Nanobody substitutions against a putative glutamate 5-kinase

The target is a putative glutamate 5-kinase from an unclassified Paenibacillus, possibly just one domain of it.

Target sequence: MKKQWVSFHSQPQGSITVDEGAETALLTGGKSLLPAGIRGSEGDYHPGDVVEVRNLHQETIGRGVVNYAAWQVQAAAGLSSDEVRQRLDVSRIEVIHRDEWVPM

Starting nanobody (VHH): QVQLVESGGGSVQAGGSLRLSCAASGVTSSLAFMGWFRQAPGKQREFVAAISWSRGITYYADSVKGRFTITRDNAKNTMYLQMDSLKPEDTAVYYCNATPKIWILGEPPYWGQGTQVTVSS

Structure prediction before any mutation:
């Protein structure tokens, strides 16, 4: 239900570009998207919005529901989980949780 | 490019109010969010409040909820922070910040130069 909804009924509110490690973790590792793997962004999205996820070649690798607003993603990108917890008031460390992610 | 200039800082006694302004100039149509961070002496810069430029949705740090109000005036390209019920713990340099709609890691975010707020007991 939630994954199908993400795939078919939502127009993405932007995109997040991830590095090779995060791409592998998302596609083959069953892992969530963490701030450390984020390399860029497009859009003015808010928590609960659907975004596209793209690799470093700008190929779409999937869609997911973000837990962060775009300003939080910019502040957190490239940081370790410990650094994010120290610097930001975020409720969740996962930018996109694995249960709210659909590979494409 | 976007340039940010803060104003409205000053000294007040505890319980008082101040209103900060942040004027944005340049290609402001490229912005997704604007916000406020603050830094007290010897501490790390911390988030205070943010507002989305298109939707007007607001975010607040827990320590300021109910006391601070962020607003925007898109016609003037200016963001405001109304600070009520000020406490000595609010003493800091307040920085205006802006998030572009499109960015890559390694590009500097937009920051103002800061404005001092001092709250005496």
């Amino acid at each position: 239900m939630k994954k199908q909804w993400v795939s078919f009924h939502s127009q993405p509110q932007g995109s997040i570009t991830v590095d090779e490690g995060a791409e592998t973790a998302l596609l083959t590792g069953g892992k969530s998207l963490l701030p450390a793997g984020i390399r860029g962004s497009e859009g003015d999205y808010h928590p609960g919005d659907v975004v596209e996820v793209r690799n470093l070649h700008q190929e779409t690798i999937g869609r997911g529901v973000v837990n962060y607003a775009a300003w939080q993603v910019q502040a957190a990108a490239g940081l370790s989980s410990d650094e994010v917890r120290q610097r930001l008031d975020v409720s969740r460390i996962e930018v996109i949780h694995r249960d709210e992610w659909v590979p494409m | 490019q976007v340039q940010l200039v803060e104003s409205g800082g000053g000294s007040v006694q505890a319980g008082g109010s101040l209103r900060l302004s942040c004027a944005a100039s340049g290609v402001t149509s490229s912005l997704a969010f604007m916000g406020w961070f603050r830094q007290a002496p010897g501490k790390q810069r911390e988030f205070v409040a943010a507002i989305s430029w298109s939707r007007g949705i607001t975010y607040y740090a827990d320590s300021v909820k109910g006391r601070f109000t962020i607003t925007r005036d898109n016609a003037k390209n200016t963001m405001y922070l109304q600070m009520d019920s000020l406490k000595p713990e609010d003493t800091a340099v307040y920085y205006c910040n802006a998030t572009p709609k499109i960015w890559i890691l390694g590009e500097p975010p937009y920051w103002g130069q800061g404005t001092q707020v001092t709250v005496s007991s």

The site spans the target's strand residues R39 to E42, the loop G43 to P47, and a mostly helical stretch from A69 to G78. Both chains are numbered sequentially, without an antibody numbering scheme. All structures and binding outcomes here come from computation, not measurement. Every substitution is in the binder, and each mutant is compared with its parent, the best design so far.

1. Q: What happens with A32K in CDR1, I57H in CDR2 and L105Y in CDR3?

A: The modelled interface deteriorates sharply, leaving no reliable pose. In the parent, A32 rests against target D44, I57 against H46, and L105 against R39 and A77. Larger side chains may crowd these spots, but no single substitution can be blamed.

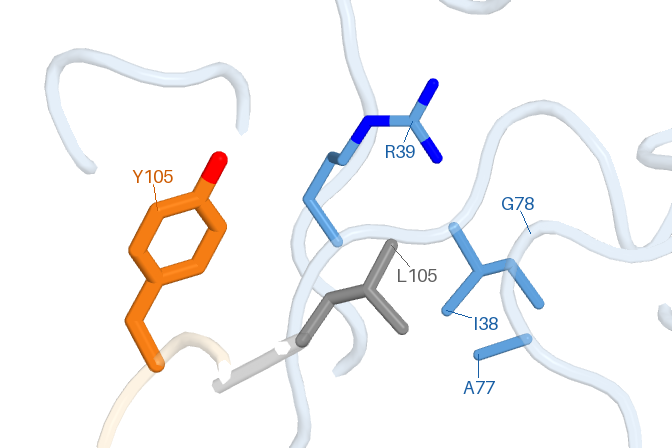
L105Y overlaid on the parent's pose near target R39, A77 and G78, with the old side chain gray, the new one orange and target residues blue. Throughout, dashed lines are the polar contacts of just the one model drawn; a bond that most other predictions lack is treated as absent in the text.

2. Q: How do S52T and I57Q, both in CDR2, fare?

A: They are predicted to diminish binding greatly, and the binder cannot be placed with confidence. Parent S52 grazes target H46, while I57 lies against it. An added methyl at 52 or a polar amide at 57 could disturb the fit around that ring.

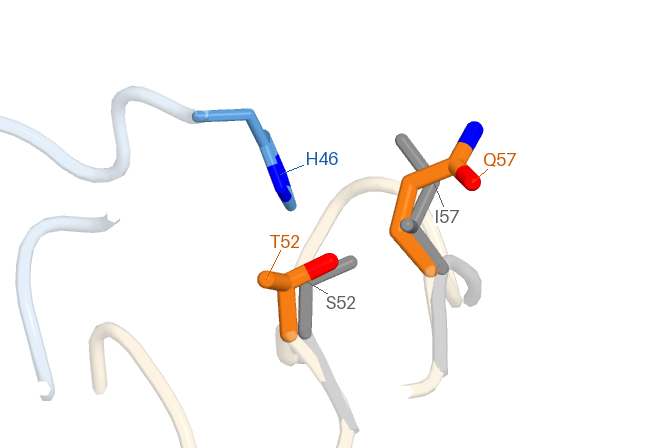
I57Q and S52T overlaid on the parent's pose beside target H46.

3. Q: What follows from R55Q and Y59M in CDR2?

A: Predicted binding falls steeply, with no dependable pose. Both original residues contact target H46; Y59 also hydrogen-bonds to it and covers P47, A69 and W71. Methionine lacks the ring and hydroxyl for that role, although R55Q may contribute too.

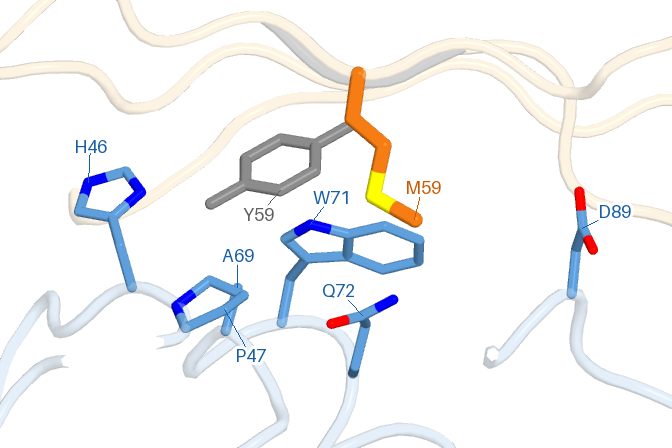
Y59M overlaid on the parent's pose near target H46, P47, A69 and W71.

4. Q: What does W103N do in CDR3?

A: This substitution alone makes the modelled interface deteriorate severely, and no convincing pose remains. W103 lies across target G40, S41, V73, Q74 and A77, and its backbone hydrogen-bonds to that of S41. Small, polar asparagine probably cannot fill the space between strand and helix.

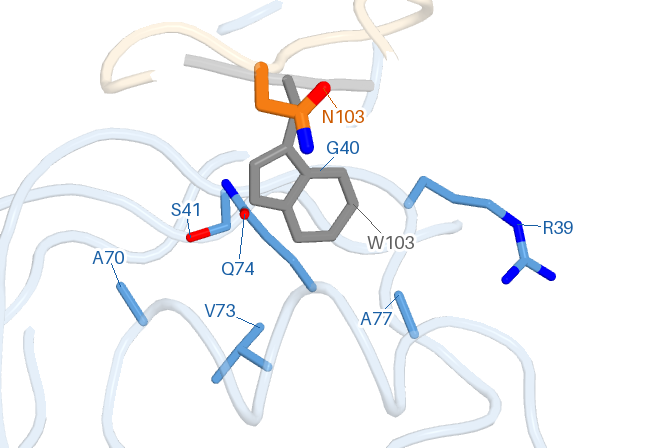
W103N with target G40, S41, V73, Q74 and A77.

5. Q: What is the effect of S54R in CDR2?

A: It is predicted to boost binding. Serine's hydrogen bond to target D44 becomes a salt bridge, suggesting that a long, positive side chain suits this carboxylate. The mutant becomes the parent.

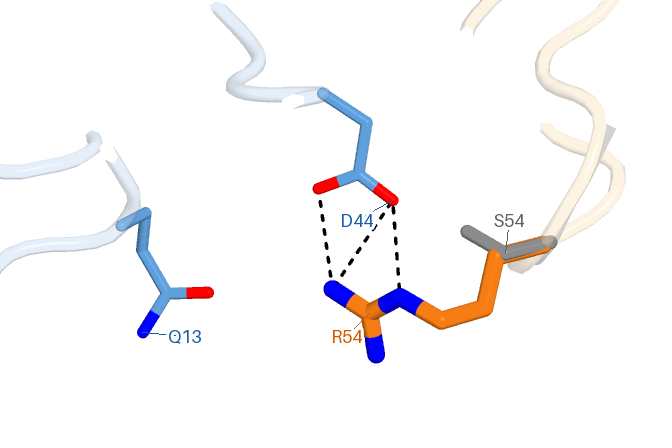
S54R with target Q13 and D44.

6. Q: How does the parent respond to Y59F in CDR2 and L105T in CDR3?

A: Its modelled interface deteriorates drastically, and the pose becomes uncertain. Phenylalanine lacks the hydroxyl for hydrogen bonding to target H46, and threonine offers R39 and A77 less nonpolar surface than leucine. Either loss could matter.

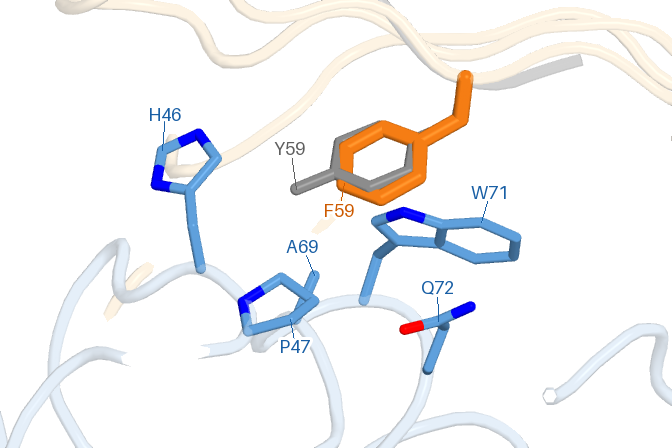
Y59F with target H46, P47, A69 and W71.

7. Q: What comes of F33Y, I57P and T99G, one in each CDR?

A: The trio is predicted to diminish binding heavily, with no trustworthy pose. Parent F33 nestles among target D44, H46, A69, A70 and W71, where an extra hydroxyl may not fit. Proline could distort CDR2 beside H46, and glycine removes a side chain that meets W71 and Q74. These effects cannot be separated here.

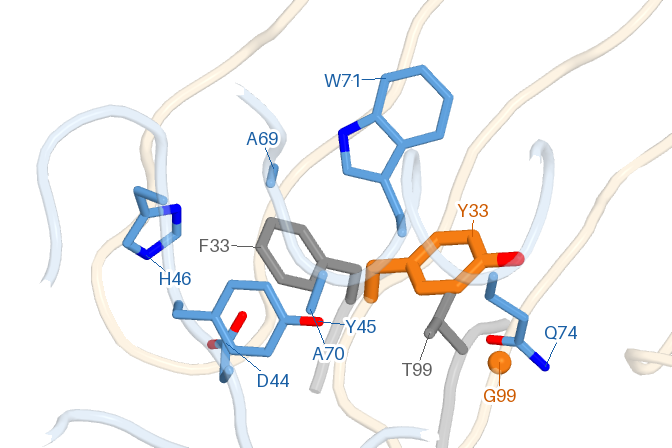
F33Y and T99G with target D44, H46, A70, W71 and Q74.

8. Q: What about R54S in CDR2 with T99G in CDR3?

A: The modelled interface deteriorates. The salt bridge to target D44 reverts to a hydrogen bond, undoing mutant 5's gain. G99 loses contact with W71 and only brushes Q74, while binder F33 trades D44, H46 and A69 for Q74. A pose survives, so T99G alone seems unlikely to explain mutant 7.

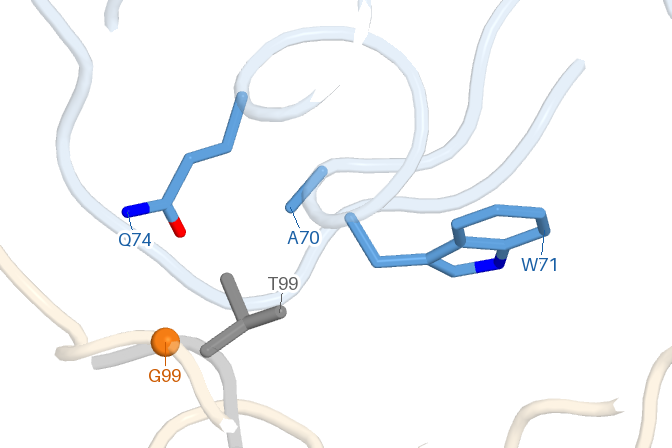
T99G with target A70, W71 and Q74.

9. Q: Where do F33D in CDR1 and T99L and I104F in CDR3 lead?

A: Predicted binding diminishes markedly, and no credible pose emerges. Aspartate replaces a well-surrounded ring with a negative charge near target D44, a plausible source of repulsion. Extra bulk at 99, beside W71 and Q74, or at 104, which skims R39 and G40, may also count.

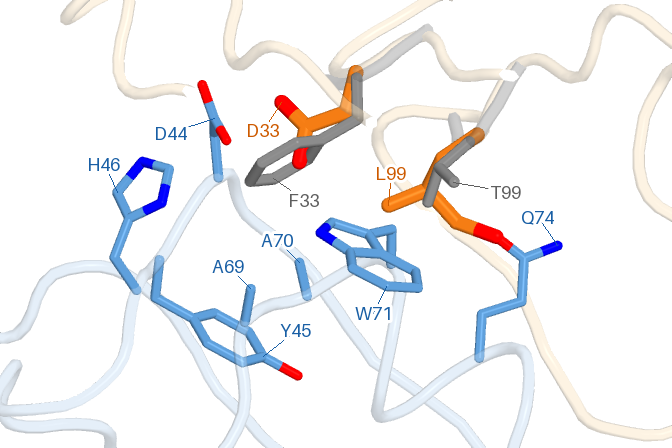
F33D and T99L with target D44, H46, A70, W71 and Q74.

10. Q: What does R54G do in CDR2?

A: It is predicted to diminish binding. The salt bridge to target D44 disappears and glycine makes no lasting contact, supporting the value of that charge pair.

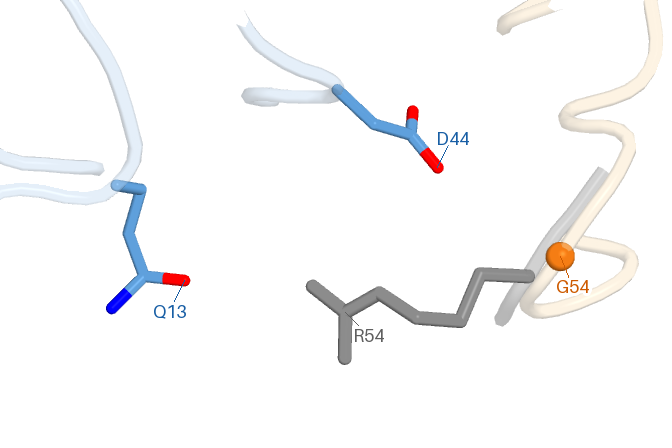
R54G with target Q13 and D44.

11. Q: How do W53L in CDR2 and I104T in CDR3 turn out?

A: The modelled interface improves. Neither tryptophan nor leucine at 53 consistently touches the target, and threonine at 104 skims R39 and G40 as isoleucine did. The contacts do not explain the gain, and both substitutions pass into the new parent.

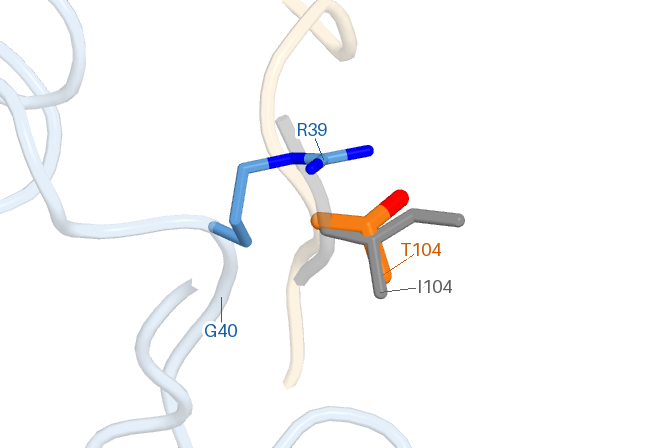
I104T with target R39 and G40.

12. Q: What results from T99V, L105I and P108A, all in CDR3?

A: Together they are predicted to boost binding. V99 gives up the hydrogen bond to target Q74 but still rests against it and W71. I105 keeps the backbone bond to R39 and contact with R39 and A77, losing G78. A108 drops proline's faint touch on Q74. Valine may suit W71 better than polar threonine, but the credit cannot be assigned. All three are carried forward.

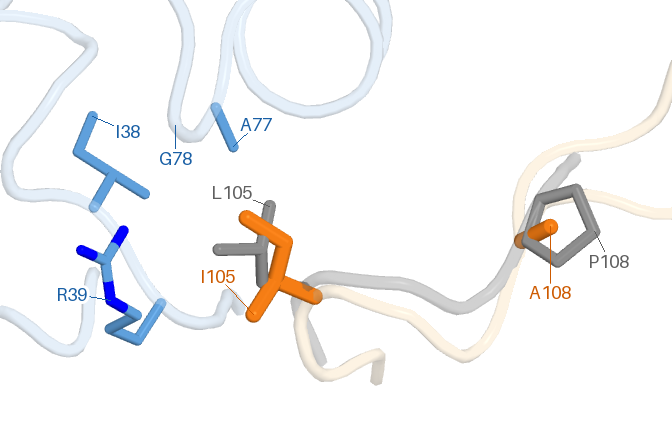
L105I and P108A, with target I38, R39, A77 and G78 drawn.

13. Q: What happens with Y59R in CDR2 and I102S and W103L in CDR3?

A: The modelled interface deteriorates badly, without a reliable pose. The mutant removes the tyrosine over target H46 and W71, the isoleucine against E42, and the tryptophan between strand and helix. Losing W103 fits mutant 4, though leucine is not tested alone.

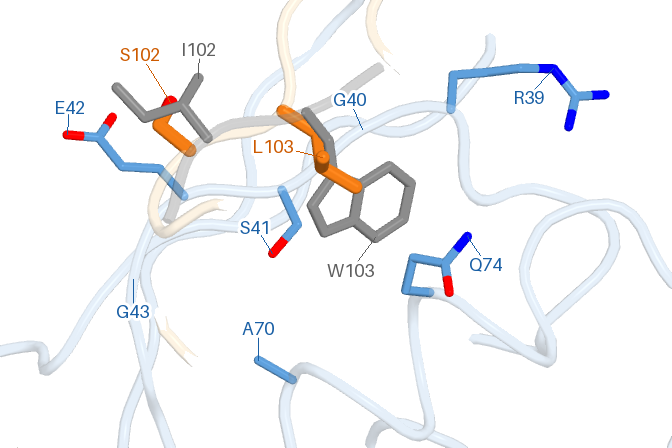
W103L and I102S overlaid on the parent's pose near target G40, S41, E42 and Q74.

14. Q: How does R54Y in CDR2 compare?

A: Predicted binding diminishes. In this parent, R54 lies against target D44, forms a salt bridge with it and hydrogen-bonds to Q13. Neutral tyrosine only grazes D44, and binder S52 loses a hydrogen bond to H46. Bulk apparently does not replace arginine's polar interactions.

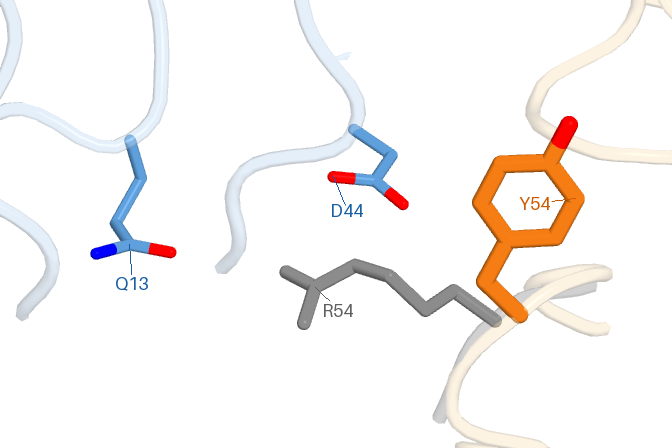
R54Y with target Q13 and D44.

15. Q: What is the effect of T104G in CDR3?

A: The modelled interface deteriorates. Both residues touch target R39 and G40 only lightly, so contacts offer no explanation. Glycine might loosen the backbone between binder W103 and I105, which both pair with the target's strand.

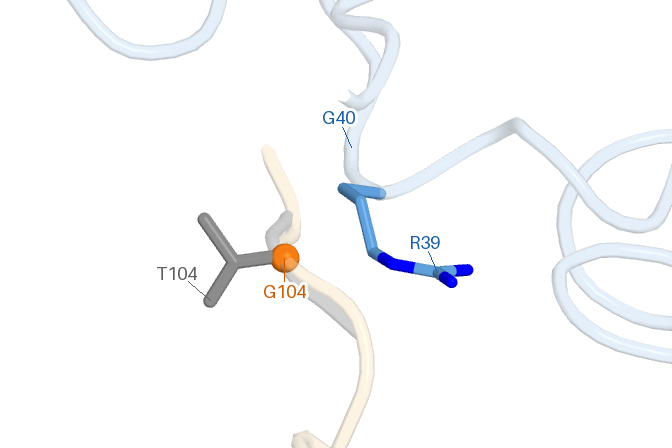
T104G with target R39 and G40.

16. Q: What do R54H in CDR2 and V99Y in CDR3 produce?

A: Predicted binding is essentially unchanged, so the parent stays. H54 hydrogen-bonds to target D44 but loses the salt bridge and the bond to Q13. Y99 still meets W71 and Q74, and binder P100 gains a backbone hydrogen bond to Q74. Binder S52 loses its bond to H46, and W103 its side-chain contact with S41 and V73. Gains and losses may cancel.

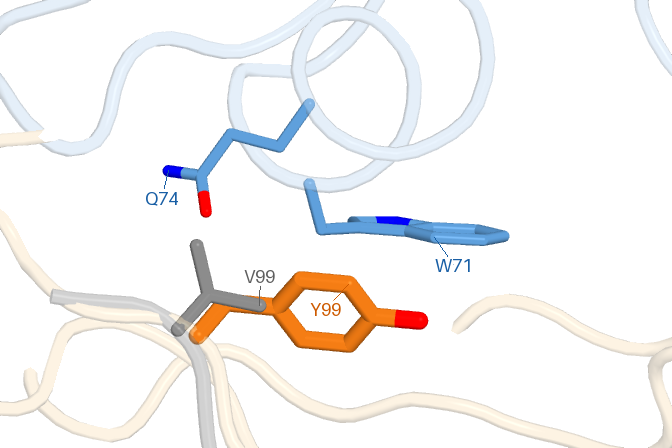
V99Y with target W71 and Q74.

The best design is mutant 12, carrying W53L, S54R, T99V, I104T, L105I and P108A. Its interface is confidently modelled, and it is predicted to bind far better than the start.

Final sequence: QVQLVESGGGSVQAGGSLRLSCAASGVTSSLAFMGWFRQAPGKQREFVAAISLRRGITYYADSVKGRFTITRDNAKNTMYLQMDSLKPEDTAVYYCNAVPKIWTIGEAPYWGQGTQVTVSS

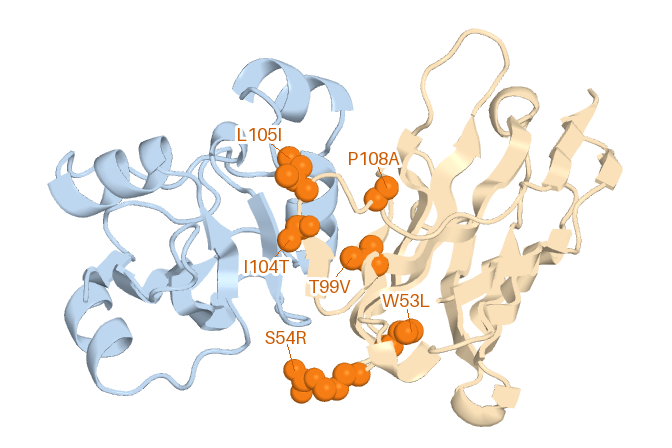
The final complex, with the target pale blue, the binder pale orange and side chains that differ from the start as orange spheres.

For this target, the predictions favor tryptophan at binder position 103, bridging strand and helix, and arginine at 54, facing target D44. These have the clearest support from single substitutions. They also favor keeping binder F33 and Y59 around target H46 and W71, with I57 against H46 and R55 paired with D49, although this evidence comes from combined changes. In CDR3, the favored arrangement bonds the backbones of K101, W103 and I105 to target G43, S41 and R39, with a branched nonpolar side chain at 105. Valine at 99 fits against W71 and Q74, and tyrosine there appears tolerated alongside H54.

The predictions argue against asparagine at 103, serine, glycine or tyrosine at 54, and glycine at 104. Changes at 33, 57 and 59 warrant caution, since every mutant containing one loses its dependable pose.